# Shaping an antibody against a Penicillium acyl-CoA dehydrogenase

The surface covered by this antibody Fv combined a loop flanked by charged residues with a neighboring patch of aromatic and aliphatic side chains. It belonged to an acyl-CoA dehydrogenase from Penicillium, of which the sequence may represent one domain. All structures and outcomes here came from a structural model, so they are plausible predictions that no measurement has verified.

Target: MAISPHASYSLEDVASHNQENSLWVIIDDKIFDLTSYLDDHPGGKKVLLSVGGQDATKKYHKYHRPAIMHKYGNDLCIGTLRRDSKPGKGLQKLFSSIFHR

Starting antibody: VH: EVQLQESGPSLVKPSQTLSLTCSVTGDSINDWSFSWIRKFPGNKLEYMGYIDLFWFTFYHPSLKSRISITRDTSKNQHYLQLSSVTTEDTATYYCANTSRSYWGEGTLVTVSA VL: DIVLTQSPATLSVTPGDSVSLSCRASQSVDDELHWYQQKSHESPRLLIKYASKLMSGIPSRFSGSGSGTDFTLSINSVETEDFGMYFCQQNDDPPPTFGGGTKLEIK

Folding the sequences together gives this model.
Amino acid sequence: MAISPHASYSLEDVASHNQENSLWVIIDDKIFDLTSYLDDHPGGKKVLLSVGGQDATKKYHKYHRPAIMHKYGNDLCIGTLRRDSKPGKGLQKLFSSIFHR
Amino acid sequence: EVQLQESGPSLVKPSQTLSLTCSVTGDSINDWSFSWIRKFPGNKLEYMGYIDLFWFTFYHPSLKSRISITRDTSKNQHYLQLSSVTTEDTATYYCANTSRSYWGEGTLVTVSA
Amino acid sequence: DIVLTQSPATLSVTPGDSVSLSCRASQSVDDELHWYQQKSHESPRLLIKYASKLMSGIPSRFSGSGSGTDFTLSINSVETEDFGMYFCQQNDDPPPTFGGGTKLEIK
């Protein structure tokens, strides 16, 4: 596969991955597949499942430095979060920025 | 092959801070979680806490005010600090990745005046 | 904290005997119950995780069963290398806890 960039997923796509056989977490708009880690978590499955399919960015940055995620988190990264706007929202934001400047 | 080795003092005085290092050698283990477990005289085991691959920590509630577990992935080391020790903290201390069954040899720490 | 009660505290057997060790939890831990062996002067070794999943490299004479609150570790035809301490451990509800252990000793 000559070009295979990371896939882009919506919040709804990620939200369904909150199960033992598919467990995804969002950190800094990156999506990490923790499914193979679930059985290795010393605090058990419930702890990880409770954050599955969710954006854990604030919780992560409370306790971690961003550079560490870059180093080994990329091995578990499967894509990026697409933050969809309602079709008119982005255009209204652009117009507001242009006209009020 | 992965090997874990605890290092630190074998004798600590009451009220001091116990500091132990877990050194990991072998394959890269950046995506591993590590735990500290101690065995008291009388063969009782206590799960003191862990640090996971995202550096979230968990501490046993009875130790939460005195314990710190940290890691340095550039050195492949994990650390335990236990402050304000008493003789009841005398135990053999293990670092481990329990789910993969990798344990250090354990280090006996005696807290005595 | 979830209390794990292991029985018997000591089990004296002759090599070749088959034995069962019990672990009972103070509340359900579903299948998040794990069994460890610790021989004299050694570190613990994981035998079985998730009640019944035998770890790679562990002899097939070891098996585990149970769910919820009642769990059993079975050893078919005990060998001399099997003597030592056996602990159950749960990580369903924090904190993770260990049972008090069963000592398997030669009769």

Antibody residues carry the label VH or VL and are numbered sequentially along each chain; unlabeled residues belong to the target. The loop ran from His41 to Gly44, between acidic Asp39 and Asp40 and basic Lys45 and Lys46. The patch included Ile27, Leu34, Tyr60 and Met69. Each step modified the baseline, the best design up to that point.

## Step 1: VH Phe56Gln and Arg100Met

VH Phe56 packed against Lys59, Tyr60, Tyr63 and His64, while VH Arg100 formed a salt bridge with Asp40. In silico, the two replacements lowered affinity sharply. No reliable pose emerged. Losing an aromatic face and a positive charge together may explain this, though their shares could not be separated.

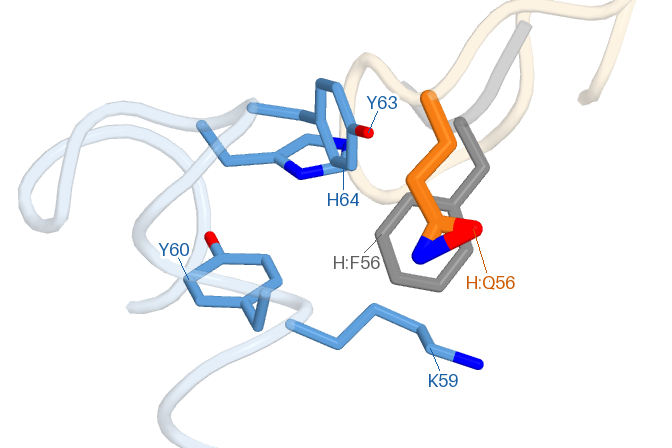
VH Phe56Gln is overlaid on the earlier pose near Lys59, Tyr60, Tyr63 and His64, with the old side chain gray, the new one orange and target residues blue. Only one of the repeated predictions is pictured each time, with dashes for its possible hydrogen bonds; the discussion ignores those that don't recur across predictions.

## Step 2: VH Asn30Thr and Tyr50Leu, VL Asp31His and Asn91Gly

VH Asn30 rested on Tyr72, VH Tyr50 covered His41 through Gly43, and VL Asp31 grazed Lys45. VL Asn91 hydrogen-bonded to the Pro42 backbone and touched Gly44. All told, this variant was predicted to bind much more weakly. Its placement was uncertain. Glycine-rich loops offer exposed backbone to pack against, and the smaller leucine and glycine may have left this one poorly covered.

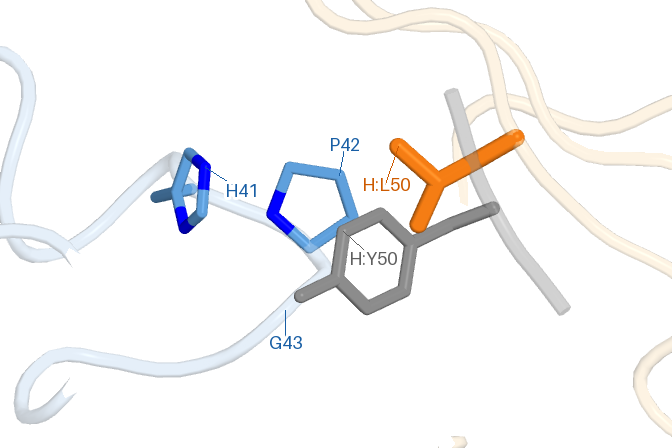
VH Tyr50Leu is shown beside His41, Pro42 and Gly43.

## Step 3: VH Asp52Leu and Ser99Tyr

VH Asp52 hydrogen-bonded to His41, and VH Ser99 to the backbone of Asp40. Relative to the baseline, these replacements weakened the modelled association. The model could not settle on a pose. Leucine has no side-chain hydrogen-bonding group, and tyrosine may have been too large for the serine's space.

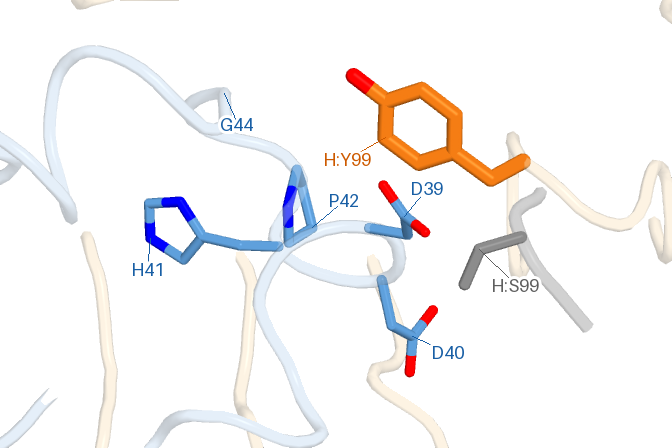
VH Ser99Tyr appears with Asp39, Asp40, His41, Pro42 and Gly44.

## Step 4: VH Phe54Ser and Arg100His

VH Phe54 nestled among Ile27, Leu34, Tyr60 and Met69, and VH Arg100 paired with Asp40. Adding these replacements was expected to make binding far weaker. No dependable contacts could be read. Serine would leave the hydrophobic patch largely bare, and histidine, shorter and mostly neutral, would be a poor salt-bridge partner.

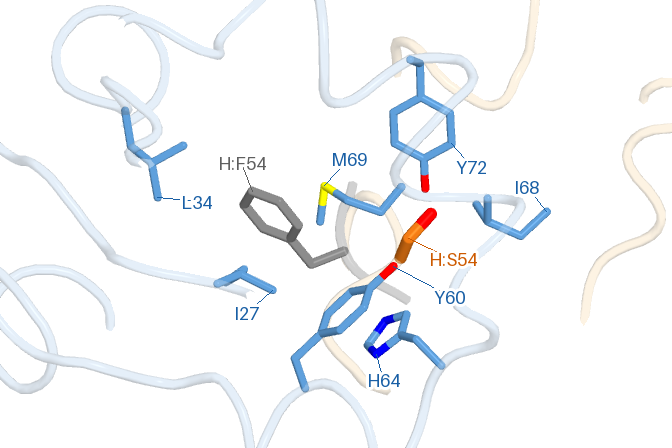
VH Phe54Ser is overlaid on the earlier pose among Ile27, Leu34, Tyr60 and Met69.

## Step 5: VH Tyr50Gln, Leu53Ser and Arg100Tyr, VL Asp31Phe

VH Tyr50 lay over the His41 loop, and VH Leu53 against Tyr37, Tyr72 and Leu76. VH Arg100 bridged to Asp40, while VL Asp31 only brushed Lys45. In silico, affinity fell steeply. The complex had no well-defined arrangement, perhaps because two packing groups and a salt bridge were removed at once.

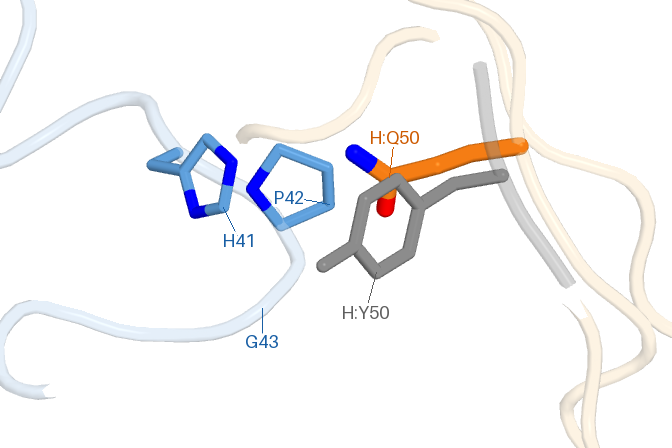
VH Tyr50Gln is overlaid on the earlier pose beside His41, Pro42 and Gly43.

## Step 6: VH Ser35Phe and Leu53Tyr

VH Ser35 made glancing contact with Pro42, and VH Leu53 fitted against Tyr37, Tyr72 and Leu76. All told, the variant was computed to bind far more weakly. It lacked a trustworthy pose. Both replacements added a ring, so crowding was plausible, including within the antibody itself.

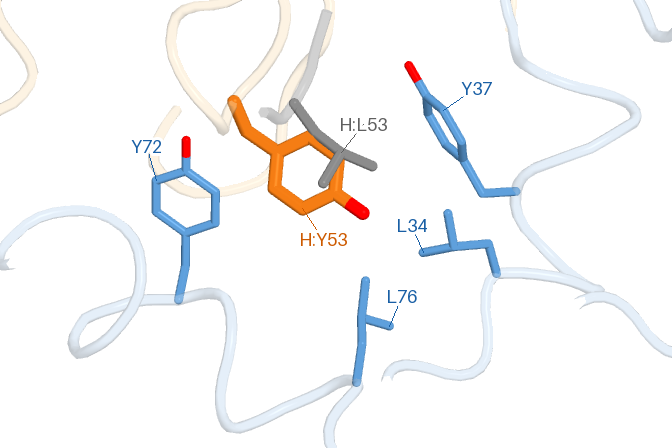
VH Leu53Tyr is overlaid on the earlier pose near Leu34, Tyr37, Tyr72 and Leu76.

## Step 7: VH Asn30Val, Tyr50Ser and Phe56Glu, VL Asn91Gln

VH Asn30 touched Tyr72, VH Tyr50 and VL Asn91 held the His41 loop, and VH Phe56 lay against Lys59, Tyr60, Tyr63 and His64. Relative to the baseline, the predicted association weakened greatly. The antibody could not be placed with confidence. Exchanging two aromatic rings for polar groups probably cost packing, and glutamine's extra length may have disturbed the hydrogen bond to Pro42.

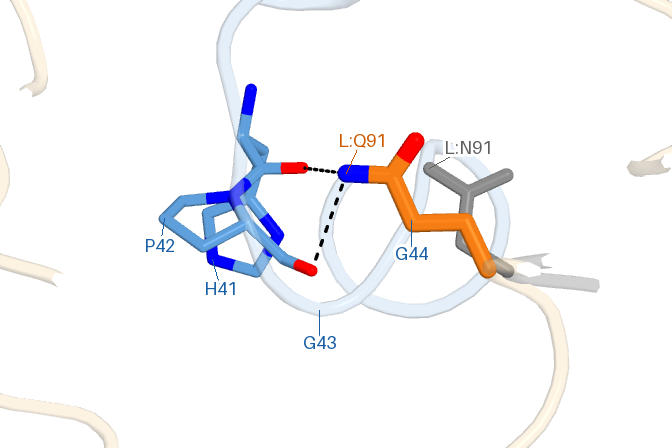
VL Asn91Gln is shown along His41, Pro42, Gly43 and Gly44.

## Step 8: VH Tyr50Val, Phe54Leu and Phe56Val, VL Asp92Tyr

The three VH rings covered the His41 loop, the hydrophobic patch and the area around Tyr63, respectively. VL Asp92 formed a salt bridge with Lys46. Adding these replacements was predicted to make binding much weaker. The pose was unresolved. Hydrophobicity alone may not substitute for a ring's size and flatness, although the lost charge could also have contributed.

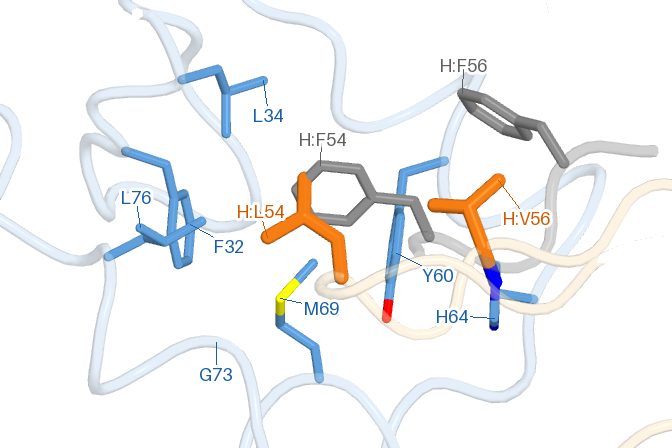
VH Phe54Leu and Phe56Val appear with Leu34, Tyr60, His64 and Met69.

## Step 9: VH Asn30Asp and Ser33Lys, VL Lys49Arg and Asp92Ser

VH Asn30 contacted Tyr72, and VH Ser33 hydrogen-bonded to Tyr37 while touching Pro42. VL Lys49 and VL Asp92 paired with Asp40 and Lys46, respectively. In silico, this combination lowered affinity substantially. No convincing pose was found. A long, charged lysine may not have fitted between Tyr37 and Pro42, and serine could not maintain the Lys46 salt bridge.

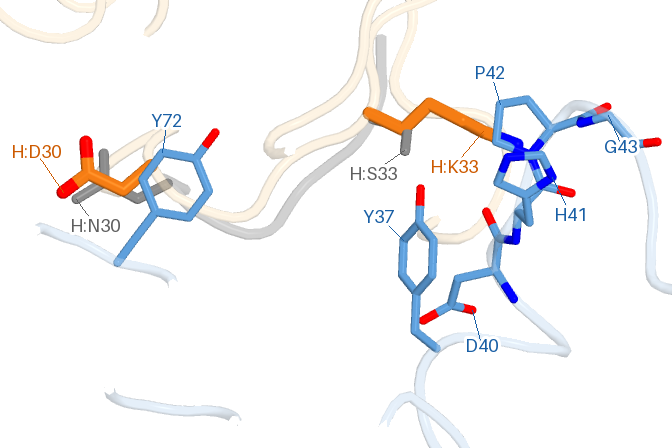
VH Ser33Lys and Asn30Asp are overlaid on the earlier pose near Tyr37, Asp40, Pro42 and Tyr72.

## Step 10: VH Ser33Thr, Asp52Trp and Leu53Gln, VL Asp92Asn

VH Ser33 and VH Asp52 hydrogen-bonded to Tyr37 and His41, respectively. VH Leu53 packed on Tyr37, Tyr72 and Leu76, and VL Asp92 paired with Lys46. All told, the variant was expected to bind more weakly.

The pose shifted. The new tryptophan packed on Leu34, Tyr37, His41, Pro42 and Leu48, and the threonine bonded to Asp40 instead of Tyr37. However, the glutamine lost Tyr72, the Lys46 salt bridge vanished, and VH Phe54 left Ile27 and Leu34. The tryptophan may have gained its contacts by displacing an already well-seated ring.

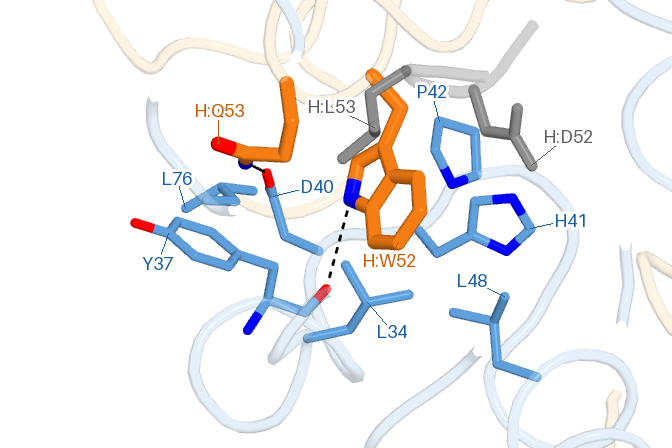
VH Asp52Trp and Leu53Gln are shown with Leu34, Tyr37, His41, Pro42, Leu48 and Leu76.

## Step 11: VH Asp52Pro, Phe54Glu and Arg100Lys, VL Asn91Glu

VH Asp52 bonded to His41, VH Phe54 occupied the hydrophobic patch, VH Arg100 paired with Asp40, and VL Asn91 bonded to the Pro42 backbone. Relative to the baseline, the computed association weakened markedly. No pose was credible. Burying glutamate among nonpolar residues would be costly, and proline could have distorted CDR-H2, whereas lysine at least preserved the charge facing Asp40.

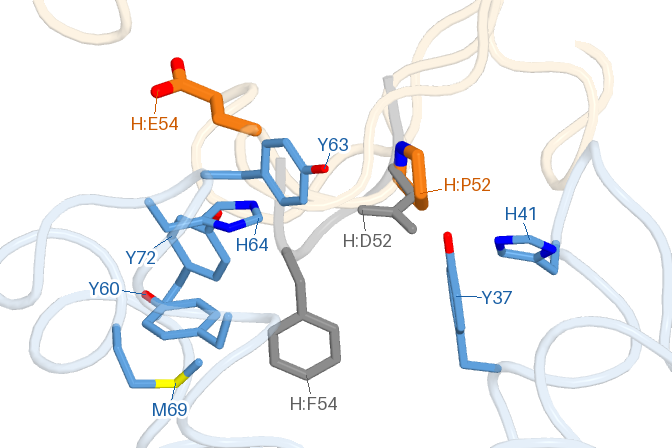
VH Phe54Glu and Asp52Pro are overlaid on the earlier pose near Tyr37, His41, Tyr60 and Met69.

## Step 12: VH Trp32Pro and Trp55Gly

VH Trp32 had no consistent target contact. VH Trp55 packed on Ile68 and hydrogen-bonded to His64 through its own backbone. Adding these replacements was predicted to make binding tighter, and both entered the baseline.

The proline packed on His70, and the glycine kept the His64 bond, which needed no side chain. VH Thr73 also reached His70 and VH Leu53 gained Gly73, although VH Phe56 lost Lys59 and VH Asp31 came close to the like-charged Asp40. Removing bulk may have let the loops settle closer, but neither replacement was tested alone.

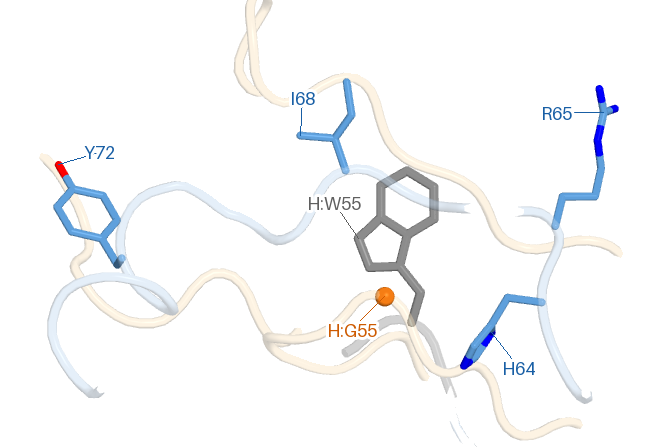
VH Trp55Gly is shown beside His64, Arg65, Ile68 and Tyr72.

## Step 13: VH Ser33Val, Tyr50Thr, Phe56Thr and Ser99His

In the new baseline, VH Ser33 bonded to Tyr37, VH Tyr50 covered the His41 loop, VH Phe56 packed on and backbone-bonded to His64, and VH Ser99 touched Asp40. In silico, these replacements lowered affinity considerably. The binding arrangement was indeterminate. Valine lacked the hydroxyl that met Tyr37, and the threonines probably covered too little of what the rings had.

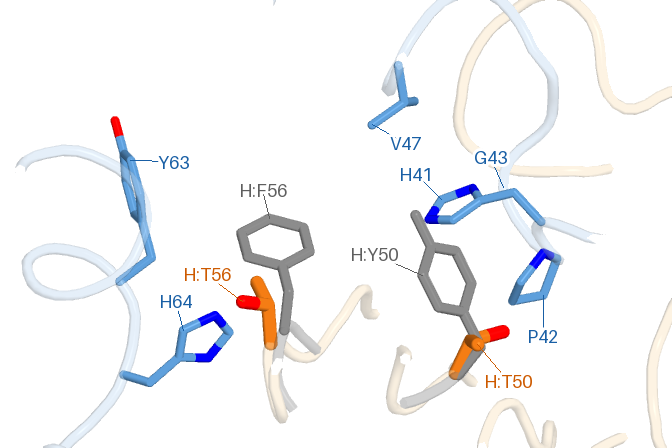
VH Phe56Thr and Tyr50Thr are overlaid on the earlier pose near His41, Pro42, Gly43, Tyr63 and His64.

## Step 14: VH Asn30Asp and Leu53Ser

VH Asn30 rested on Tyr72. VH Leu53 packed on Tyr37, Tyr72 and Gly73, with its backbone bonded to Tyr37. All told, the variant was predicted to bind much more weakly. The aspartate only skimmed Tyr72, the serine retained just its packing on Tyr37, and VH Phe54 traded Tyr60 for Gly73 and Leu76. Both replacements loosened the hold on Tyr72, a likely source of the loss.

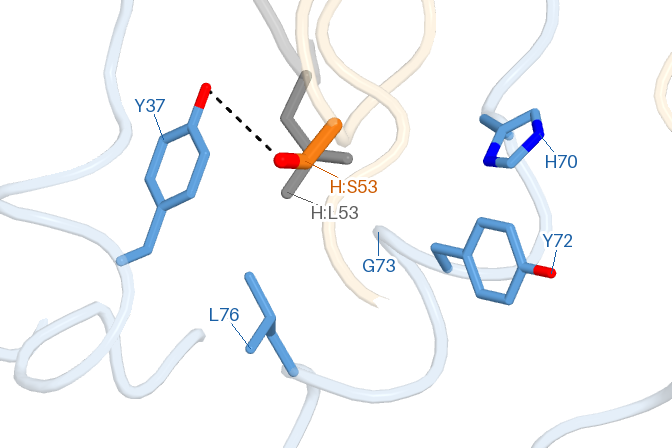
VH Leu53Ser appears with Tyr37, His70, Tyr72, Gly73 and Leu76.

## Step 15: VH Asp52Ser and Phe56Ser

VH Asp52 packed on His41 and Pro42 and bonded to His41, while VH Phe56 engaged His64. Relative to the baseline, the modelled association became far weaker. Both serines made only marginal contacts, and the pose moved. New backbone bonds reached His64, but VH Pro32 lost His70 and VH Phe54 lost Met69. The short side chains apparently could not keep CDR-H2 in register.

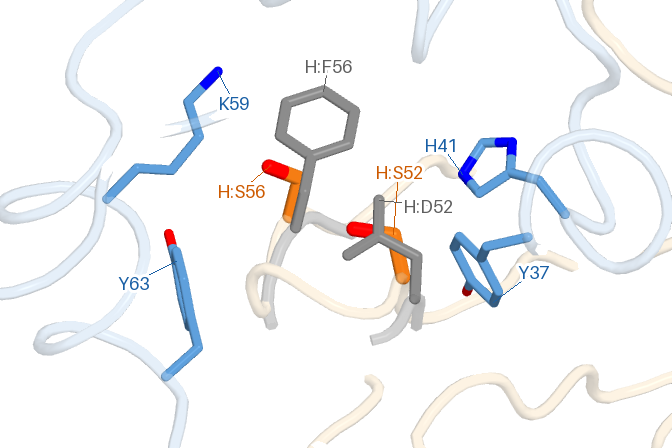
VH Phe56Ser and Asp52Ser are shown near Tyr37, His41, Lys59 and Tyr63, with the old binder overlaid on the new pose.

## Step 16: VH Asp31Val and Arg100Lys, VL Glu32Tyr and Pro94Leu

VH Asp31 sat near the like-charged Asp40, with which VH Arg100 paired. VL Glu32 packed on Lys45 and bonded to its backbone, and VL Pro94 had no lasting contact. Adding these replacements was expected to make binding tighter, and all four joined the baseline.

The valine removed the like-charge pairing, and the lysine kept the salt bridge, suggesting that step 11 had suffered from its other replacements. The tyrosine packed on Lys45 and Lys46 and hydrogen-bonded to Glu20, while the leucine reached Gly43. VH Asn97 gained a bond to Asp40 as VL Lys49 lost its bridge there. Less repulsion and wider coverage probably both helped, though no single replacement could be credited.

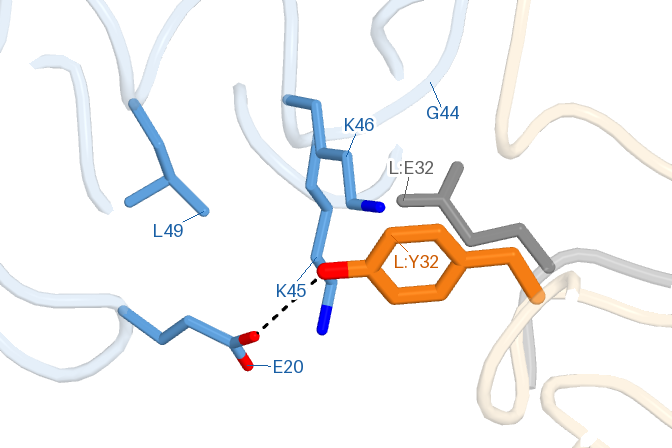
VL Glu32Tyr is shown with Glu20, Gly44, Lys45, Lys46 and Leu49.

## Step 17: VH Phe54Tyr and VL Leu94Pro

VH Phe54 packed on Ile27, Leu34, Tyr60 and Met69, with a backbone bond to Arg65, and VL Leu94 lay on Gly43. In silico, these replacements lowered affinity sharply. The tyrosine gained Phe32 but lost Tyr60 and Arg65. The restored proline touched Val47 instead of Gly43, and VL Tyr32 lost its bond to Glu20. A hydroxyl may have suited the nonpolar patch poorly, but the reversion could equally have mattered.

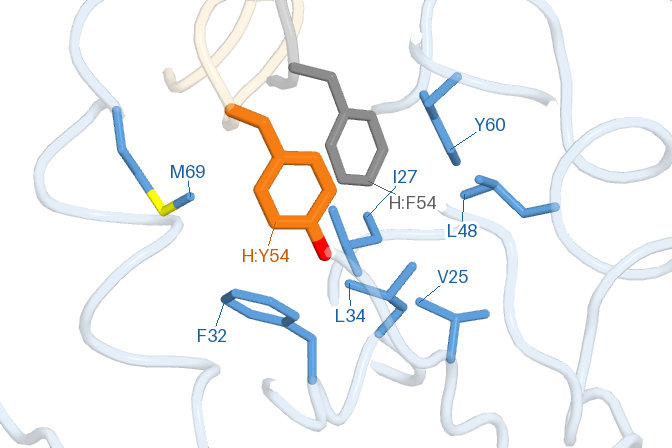
VH Phe54Tyr appears among Ile27, Phe32, Leu34, Tyr60 and Met69.

## What the target wants from a binder

The best design came from step 16 and carried VH Asp31Val, Trp32Pro, Trp55Gly and Arg100Lys, with VL Glu32Tyr and Pro94Leu. It had a confidently modelled interface and was predicted to bind far better than the starting antibody.

Final antibody: VH: EVQLQESGPSLVKPSQTLSLTCSVTGDSINVPSFSWIRKFPGNKLEYMGYIDLFGFTFYHPSLKSRISITRDTSKNQHYLQLSSVTTEDTATYYCANTSKSYWGEGTLVTVSA VL: DIVLTQSPATLSVTPGDSVSLSCRASQSVDDYLHWYQQKSHESPRLLIKYASKLMSGIPSRFSGSGSGTDFTLSINSVETEDFGMYFCQQNDDLPPTFGGGTKLEIK

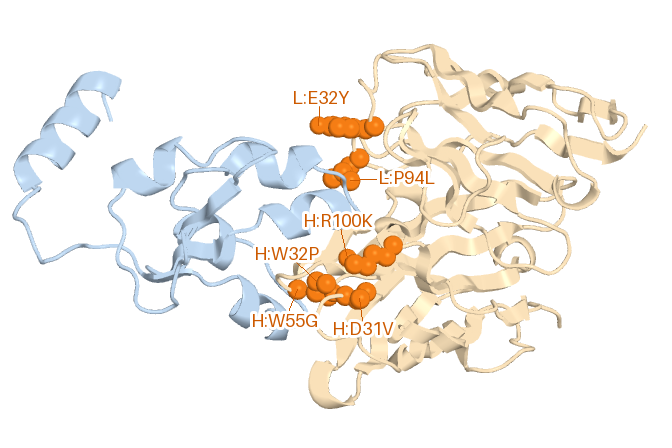
The whole final complex shows the target in pale blue and the binder in pale orange, with side chains that differ from the start as orange spheres.

Because replacements always came in groups, the preferences at individual positions remain inferences. The predictions favored a core in CDR-H2: VH Phe54 in the hydrophobic patch, VH Leu53 against Tyr37 and Tyr72, VH Tyr50 over the His41 loop, and VH Phe56 beside Tyr60 and Tyr63. Around it, they favored compact polar side chains, with VH Ser33 bonding to Tyr37, VH Asp52 to His41 and VH Ser99 to Asp40, and VH Asn30 and VL Asn91 touching Tyr72 and Gly44.

They also favored complementary charges, with a positive residue at VH position 100 for Asp40 and VL Asp92 for Lys46. At the margins, the preferred combination was VH Pro32 and VH Gly55 in place of tryptophans, neutral VH Val31, VL Tyr32 across the two lysines, and VL Leu94 on Gly43.

The predictions argued against shrinking the core side chains or making them more polar, crowding the small polar positions, removing those complementary charges, and leaving an acidic side chain close to Asp40.